User: What chemical problem does this site on the ribosome hibernation promoting factor from Cellvibrionales pose for an antibody Fv?
Target: MQINITGHHVEITDAIRDAVNAKMEKIQQQFPDVASIHVIATVEKHEQIAEASTHYLGQDVSAKAKAGDLYQAINEMTSKLTSLMKRQKEKVKSHSHEKPLAVEEIATETEIEIEQD
Starting design: VH: DVQLQESGPSLVKPSQTLSLTCSVTGDSVTSGSWSWIRKFPGNRLEYMGYVFSTAFPHYNPSLKSRISITRDTSKNQYYLDLNSVTTEDTATYYCANRGYDYWGQGTLVTVSA VL: DIVLTQSPATLSVTPGNSVSLSCRASQSIVKVLHWYQQKSHESPRLLIKFASESLSGIPSRFSGSGSGTDFTLSINSVETEDFGMYFCQQTFTPTSTFGGGTKLEIK

Computed backbone of the complex, before any changes:
């Protein structure tokens, strides 16, 4: 897997590179069909931004997170990316029986919906 | 409602660069991924490349280093540059989003002396 | 690259009859295959995504099936507006590829 890291208004230090590489290599272990991930670290006036984009199982996937600390932004972005990729993997590769939506989820959501009218 | 429209020259000479523009309305060019597809005479479709919402491109290896896909967020446009064209690059060129549910109308580009 | 082979190249059908179009992949693409219709002088129109996923605004007579390497587009009770070219596309890899197409024409 190829990992490309770009900095916008920030130097990509060895520490930043190592943190990103460690997170993205864990993603590859969980999602081995990923060929490449592009990561952007951006510093704006009052926030640190991490964004990633990849192609996974027929879907272009991107995730973005903002935080006061770049490593926190990287962690949050990685969590979002992982969730999106899990959803795509389940959509495409899963042969598991989906839970009947009417049996479990409708009962839960019916209680929530009554309040609005 | 997303709409895409190709624009550019209809005739290009061999060895020149083919440059096309895709104008996007109804969505931001920064909020999705955007692609170029071409259809040759004889109904063969070829994926050329796309640009991610992060502006990072992916290109069909068959086009090697001849291709460049870029964007201009202030104009809400993205672009195709294909260098060193030959008559075999004669095709109808389409822009489309990466979900391929929105396509431009297509523009025929002829490469001839 | 993943090669998609469509068959037949041309399919002649009387309106009202049902047809099946084949797309074969050179390696497994799980179900990451999409079907398009393209009429003369028009852009491709997405009919089915991920082998079998229905789309809003597409007539229910279009359906898709298959996984792995063998995929089928079925048109139940063909209508005169259905004539044209049909393409399959894989997006399993970042380098997407298309099949050579099947021409559906009136018998």
């Amino acid at each position: 897997m190829q990992i490309n890291i770009t900095g916008h208004h920030v130097e990509i230090t060895d520490a930043i590179r190592d943190a990103v590489n460690a997170k993205m290599e864990k993603i590859q272990q969980q999602f081995p069909d990923v060929a490449s991930i592009h990561v952007i670290a951006t510093v704006e006036k009052h926030e640190q931004i991490a964004e990633a984009s990849t192609h996974y199982l027929g879907q272009d996937v991107s995730a973005k997170a903002k935080a006061g600390d770049l490593y926190q932004a990287i962690n949050e972005m990685t969590s979002k990316l992982t969730s999106l990729m899990k959803r795509q993997k389940e959509k495409v590769k899963s042969h598991s029986h989906e839970k009947p939506l009417a049996v479990e989820e409708i009962a839960t959501e019916t209680e929530i919906e009554i309040e609005q009218d | 409602d997303v709409q895409l429209q190709e624009s550019g020259p209809s005739l290009v000479k061999p060895s020149q660069t083919l440059s096309l523009t895709c104008s996007v309305t109804g969505d931001s060019v920064t909020s999705g991924s955007w692609s170029w597809i071409r259809k040759f005479p004889g109904n063969r479709l070829e994926y050329m490349g796309y640009v991610f919402s992060t502006a990072f491109p992916h290109y069909n290896p068959s086009l090697k280093s001849r291709i460049s896909i870029t964007r201009d967020t202030s104009k809400n446009q993205y672009y195709l540059d294909l260098n060193s064209v030959t008559t075999e690059d004669t095709a109808t060129y389409y822009c489309a989003n990466r979900g391929y549910d929105y396509w431009g109308q297509g523009t025929l580009v002829t490469v001839s002396a | 690259d993943i090669v998609l082979t469509q068959s037949p190249a041309t399919l002649s059908v009387t309106p009202g009859n049902s047809v099946s179009l084949s797309c074969r992949a050179s390696q497994s693409i799980v179900k990451v295959l999409h079907w398009y219709q393209q009429k003369s002088h028009e852009s491709p129109r997405l009919l089915i995504k991920f082998a079998s996923e229905s789309l809003s605004g597409i007539p229910s007579r279009f359906s898709g099936s298959g996984s792995g390497t063998d995929f089928t587009l079925s048109i139940n009770s063909v209508e005169t507006e259905d004539f044209g070219m049909y393409f399959c596309q894989q997006t399993f890899t970042p380098t997407s590829t298309f099949g050579g197409g099947t021409k559906l024409e009136i018998k």

Advisor: The binder must satisfy charged and greasy groups side by side. A strand surface presents H38, I40, S53, H55 and acidic D60, a loop carries L57 and G58, and a helix offers K91 and V92. Binder residues take H: for heavy or L: for light, target residues have no prefix, and numbering is sequential along each chain. All structures and outcomes here are computed, not measured.

User: How does H:R98L+L:P94S affect the thermodynamic favourability of binding?

Advisor: It is predicted to drop sharply. In the starting design, H:R98 forms a salt bridge with D60 and a hydrogen bond to H55, while L:P94 rests against H55. The candidate has no reliable pose. Leucine offers D60 no polar partner and serine offers H55 little nonpolar surface, so either could be responsible.

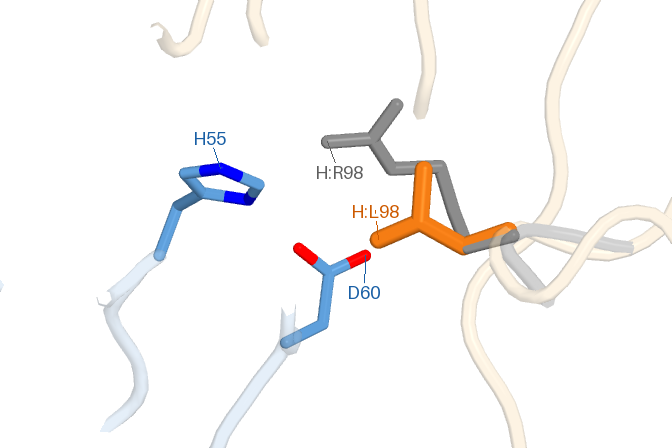
H:R98L is overlaid on the earlier pose near H55 and D60, with the old side chain gray, the new one orange and target residues blue. In every panel, a dashed line is a polar contact in that particular model; some don't hold up in repeat predictions, and the text doesn't count them.

User: What consequence does H:F52D+H:F56E have for binding?

Advisor: Predicted binding becomes much weaker. H:F52 lies across S53, T54 and D60, and H:F56 touches H38. With both rings replaced by acids, no dependable pose emerges. Lost packing and negative charge near D60 are plausible causes.

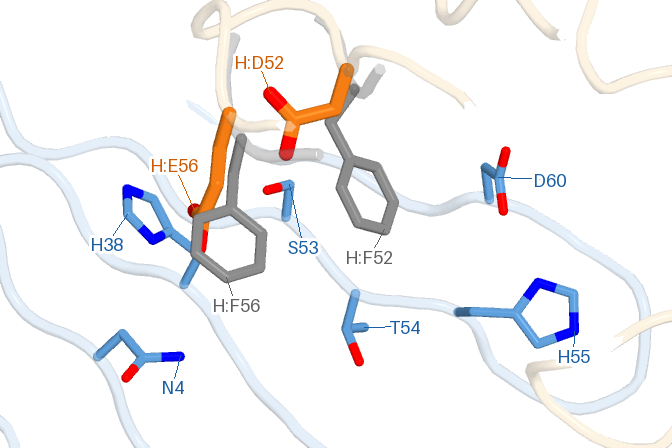
H:F52D+H:F56E is overlaid on the earlier pose near H38, S53, T54 and D60.

User: Tighter, looser or the same with L:V30L?

Advisor: About the same, by prediction. Leucine touches V92 and K93 just as valine does, so the extra carbon seems to add little. The starting design remains the current lead.

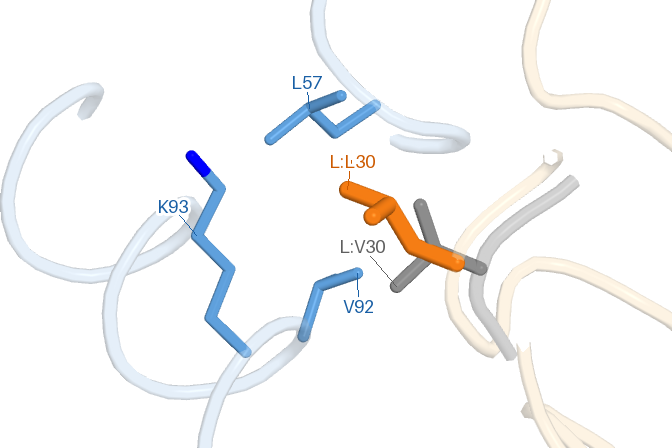
L:V30L is shown with L57, V92 and K93.

User: What does H:S33K+H:F52Y+H:T54L do to the favourability of binding?

Advisor: It falls steeply in the prediction. H:S33 hydrogen-bonds to D60, H:F52 covers the strands, and H:T54 meets I40 and E51 while hydrogen-bonding to S53. The candidate cannot be placed with confidence. All three replacements are larger, so crowding may outweigh any attraction between lysine and D60.

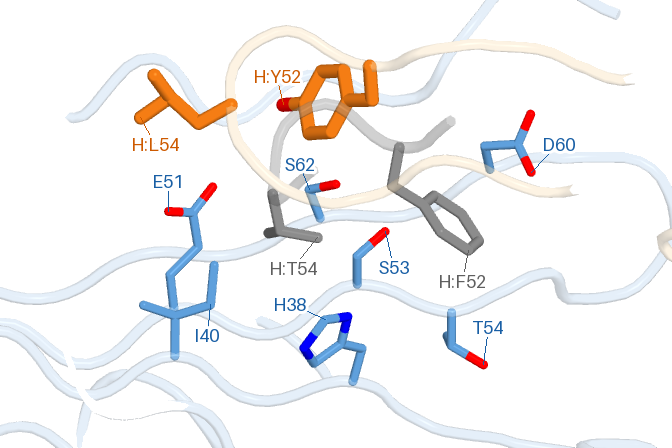
H:F52Y and H:T54L are shown with I40, E51, S53, T54 and D60.

User: What follows from L:V32L?

Advisor: Much weaker binding is predicted. L:V32 sits against L57, and with leucine there the pose becomes uncertain. Both side chains are hydrophobic, which suggests that this spot is sensitive to size and shape.

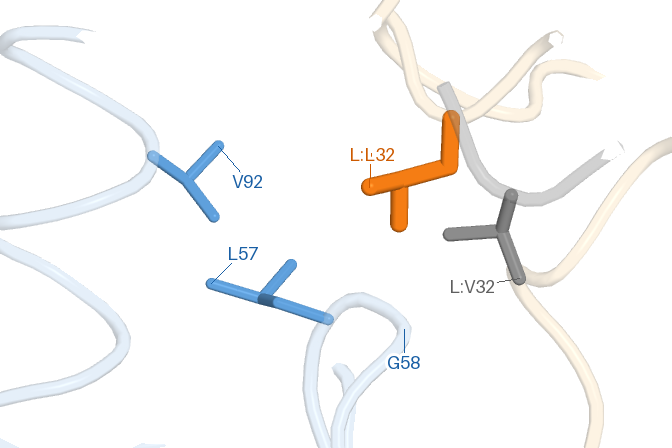
L:V32L is shown with L57, G58 and V92.

User: What is the verdict on L:P94V?

Advisor: Tighter, as modelled, and this becomes the current lead. Valine keeps proline's contact with H55, but the pose shifts. H:Y50 gains a hydrogen bond to D60 and L:K31 gains one to the V92 backbone, while H:S33 and H:T54 lose theirs to D60 and S53. Removing proline's backbone constraint may let the loop settle differently while staying nonpolar.

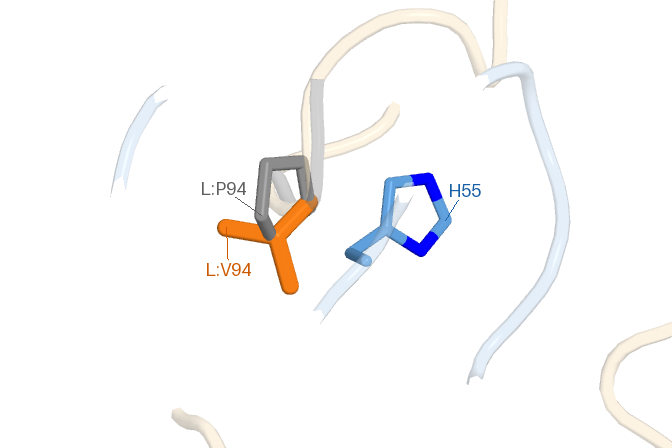
L:P94V is shown with H55, with the old binder overlaid on the new pose.

User: How does favourability respond to L:F92Y?

Advisor: It is essentially unaffected in the prediction, so the current lead stays. Both rings touch D33 and L57, and tyrosine adds a hydrogen bond to D33 in a shifted pose. That bond may only repay the cost of displacing water.

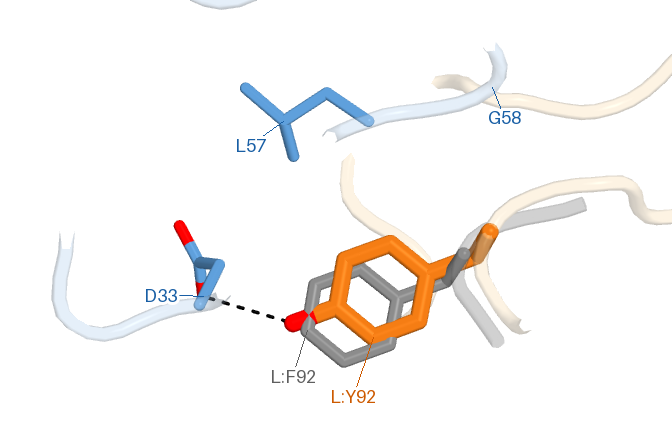
L:F92Y is shown with D33, L57 and G58.

User: What effect does H:R98N+H:G99P+L:F92Y have?

Advisor: Predicted binding becomes stronger, and all three mutations enter the current lead. The pose is different: the H:R98 salt bridge is gone, H:N98 only grazes D60, and L:Y92 keeps L57 but leaves D33. Neither glycine nor proline at H:99 contacts the target consistently. These contacts do not explain the gain. Proline might stiffen the loop, but no single mutation can be credited.

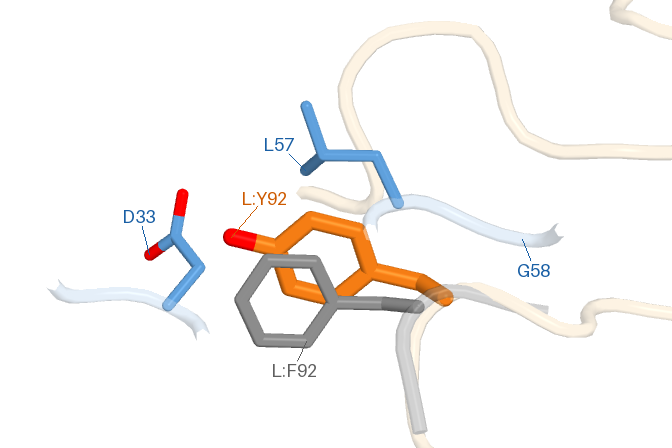
L:F92Y is shown with D33, L57 and G58.

User: Is L:I29V+L:K31R+L:V32G tighter, looser or the same?

Advisor: Far looser, by prediction. L:K31 hydrogen-bonds to the K91 backbone, whereas arginine bonds to H95 in a shifted pose, and both touch V92. Glycine gives up the contact between L:V32 and L57, while L:29 stays off the target. Across the interface, H:F52 slides from H38, T54 and H55 toward V61 and S62.

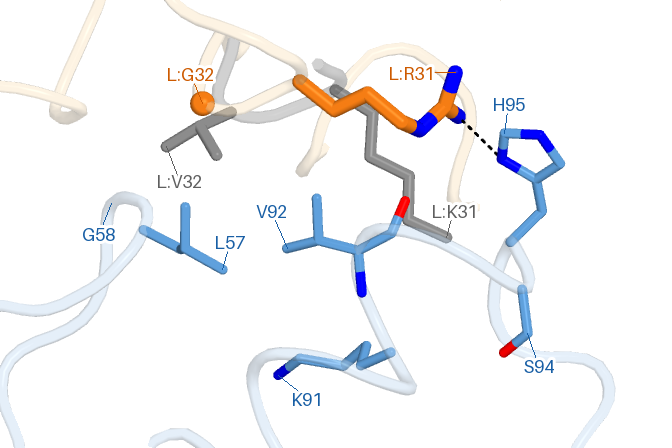
L:K31R and L:V32G are shown with L57, K91, V92 and H95.

User: How is favourability affected by just L:I29V+L:K31R?

Advisor: It is predicted to go down. Arginine hydrogen-bonds to the backbones of K91 and V92 but lacks lysine's packing against V92. The pose shifts, and L:T91 loses its packing against G58. L:29 still makes no lasting contact, though it could influence the loop's shape. The extra hydrogen bond apparently does not compensate on this lead.

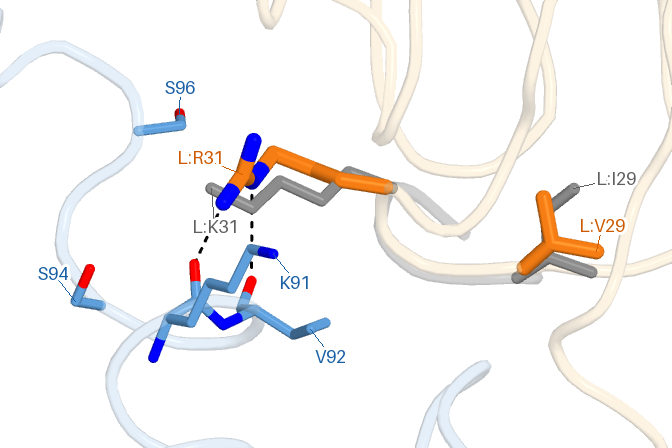
L:K31R and L:I29V are shown with K91, V92 and S94.

User: What consequence does L:V32G have alone?

Advisor: Predicted binding becomes much weaker. Glycine has no side chain to set against L57, and no trustworthy pose results. Since leucine also fares badly, valine seems to fill a space that tolerates neither a gap nor extra bulk.

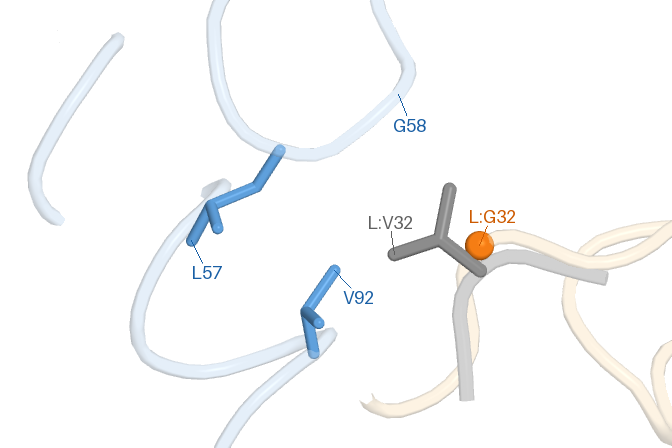
L:V32G is overlaid on the earlier pose near L57, G58 and V92.

User: Give a verdict on L:Y92F+L:V94P.

Advisor: Looser, as modelled. These reversions keep the contacts with L57 and H55, but the pose shifts and L:T91 no longer packs against G58, although H:N98 gains a hydrogen bond to D60. The earlier single mutations make proline the likelier cause.

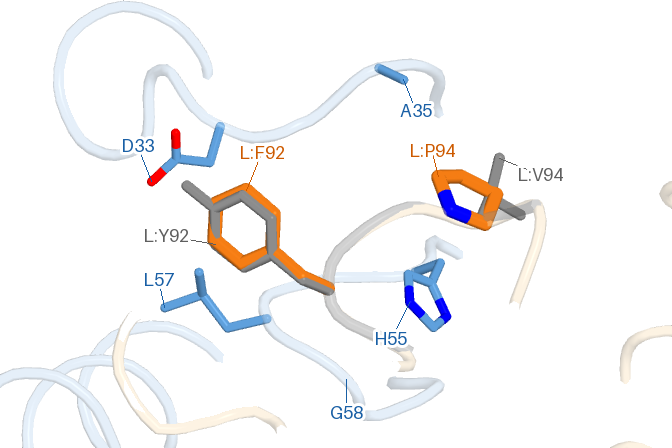
L:Y92F+L:V94P is shown with D33, H55, L57 and G58.

User: Does H:Y50L+H:S53N change how favourable binding is?

Advisor: Hardly, according to the prediction, and the current lead stays. Leucine loses the hydrogen bond from H:Y50 to D60 and scarcely reaches it. Asparagine bonds to E51 and S62, which H:S53 only brushes, and H:N98 picks up a bond to D60 as the pose shifts. The gains and losses may cancel.

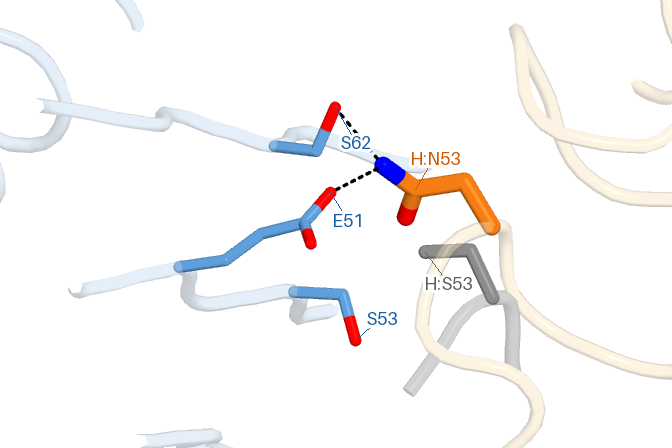
H:S53N is shown with E51, S53 and S62.

User: What happens to binding with H:F52W+L:Y92F?

Advisor: It is predicted to weaken. Tryptophan keeps S53, T54 and D60 but loses the contacts H:F52 makes with H38 and H55, while either ring at L:92 touches L57. The pose shifts, and L:K31 loses its bond to the K91 backbone. The larger indole may fit the strands less well, though it is not tested alone.

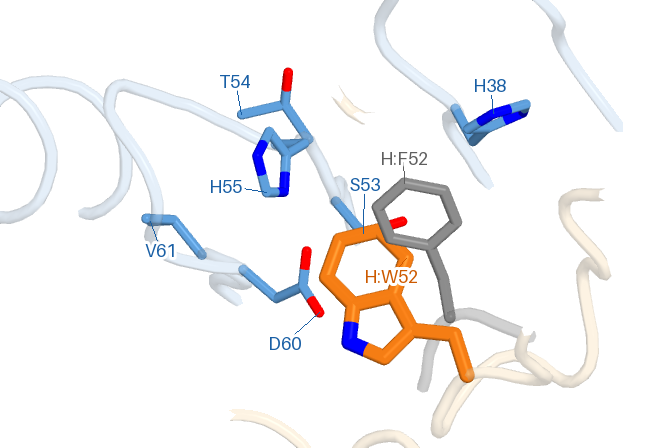
H:F52W is shown with H38, S53, T54, H55 and D60.

User: Tighter, looser or the same with L:S52Q?

Advisor: The prediction is about the same, so it is not kept. The pose shifts, but neither serine nor glutamine holds a contact with the target.

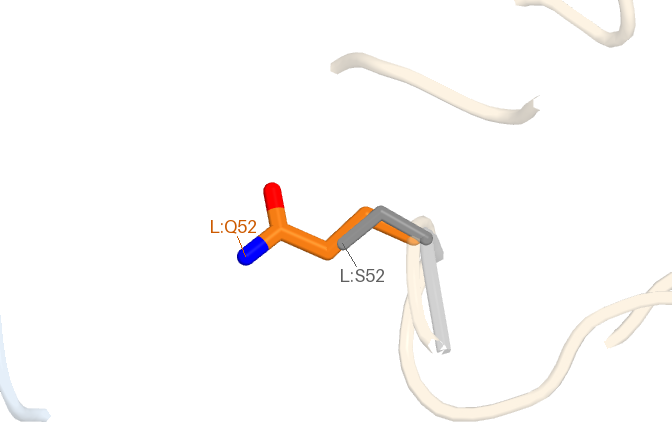
L:S52Q is shown, with no target residue close enough to draw.

User: How is favourability affected by H:Y50H+L:S52Q?

Advisor: It goes up in the prediction, and both mutations join the current lead. Histidine keeps tyrosine's hydrogen bond to D60 without packing against it, and L:Q52 remains off the target. In the shifted pose, H:S33 packs against D60 and L:V32 against G58. Because L:S52Q alone changes little, the smaller polar ring probably lets its neighbours settle closer, although the pair could act together.

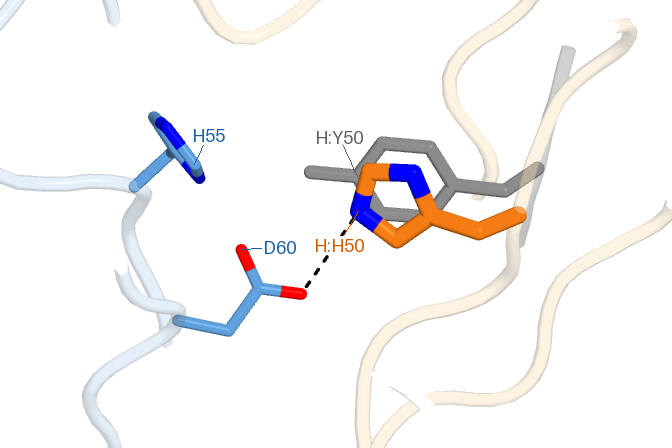
H:Y50H is shown with H55 and D60.

User: What consequence does L:I29V+L:K31R have on this lead?

Advisor: Predicted binding is about unchanged, and the pair is not kept. Arginine retains lysine's V92 packing and K91 backbone bond, adding bonds to the V92 and S94 backbones. L:29 remains out of contact, and L:V32 loses G58. The same pair is unfavourable on the previous lead, so its effect seems to depend on the surrounding pose.

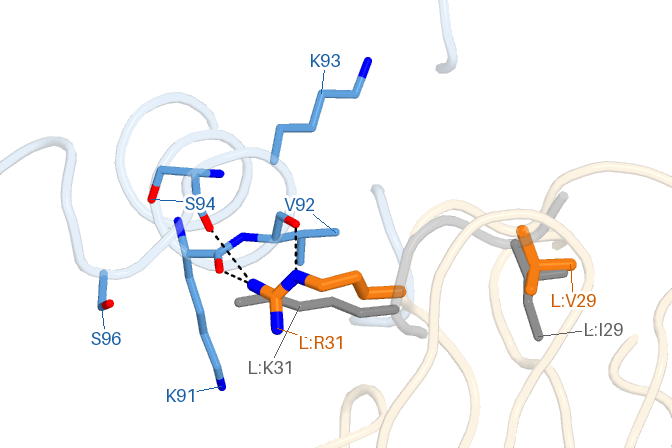
L:K31R and L:I29V are shown with K91, V92 and S94.

User: Which design is best overall?

Advisor: The current lead, carrying H:Y50H+H:R98N+H:G99P+L:S52Q+L:F92Y+L:P94V. It has a confidently modelled interface and is predicted to bind far better than the start.
Final design: VH: DVQLQESGPSLVKPSQTLSLTCSVTGDSVTSGSWSWIRKFPGNRLEYMGHVFSTAFPHYNPSLKSRISITRDTSKNQYYLDLNSVTTEDTATYYCANNPYDYWGQGTLVTVSA VL: DIVLTQSPATLSVTPGNSVSLSCRASQSIVKVLHWYQQKSHESPRLLIKFAQESLSGIPSRFSGSGSGTDFTLSINSVETEDFGMYFCQQTYTVTSTFGGGTKLEIK

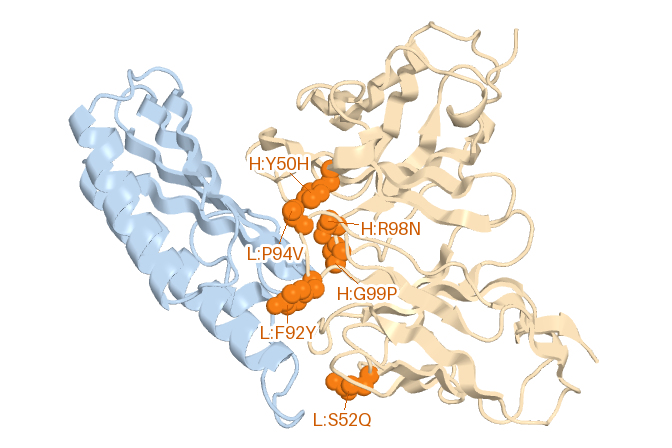
The final complex is shown with the target pale blue, the binder pale orange and side chains that differ from the start as orange spheres.

User: What does this target want from a binder?

Advisor: On the strands, the predictions favor compact hydrogen-bonding partners for D60, here H:S33 and H:H50, with no salt bridge required. Phenylalanines at H:52 and H:56 cover the surface around H55 and H38, while small hydroxyl side chains at H:53 and H:54 bond to S62 and S53.

At the loop, they favor valine at L:32 and an aromatic ring at L:92 against L57, with L:T91 hydrogen-bonding to H55 and G58. Beside H55, valine at L:94 is preferred to proline. On the helix, L:V30 and L:F50 pack against V92, L:K31 bonds to the K91 backbone, and L:E53 pairs with its charge.

They disfavor glycine or leucine at L:32, and combinations that put acids at H:52 and H:56 or add bulk around H:52. Extra hydrogen bonds often bring no predicted gain, so close fit appears to matter more.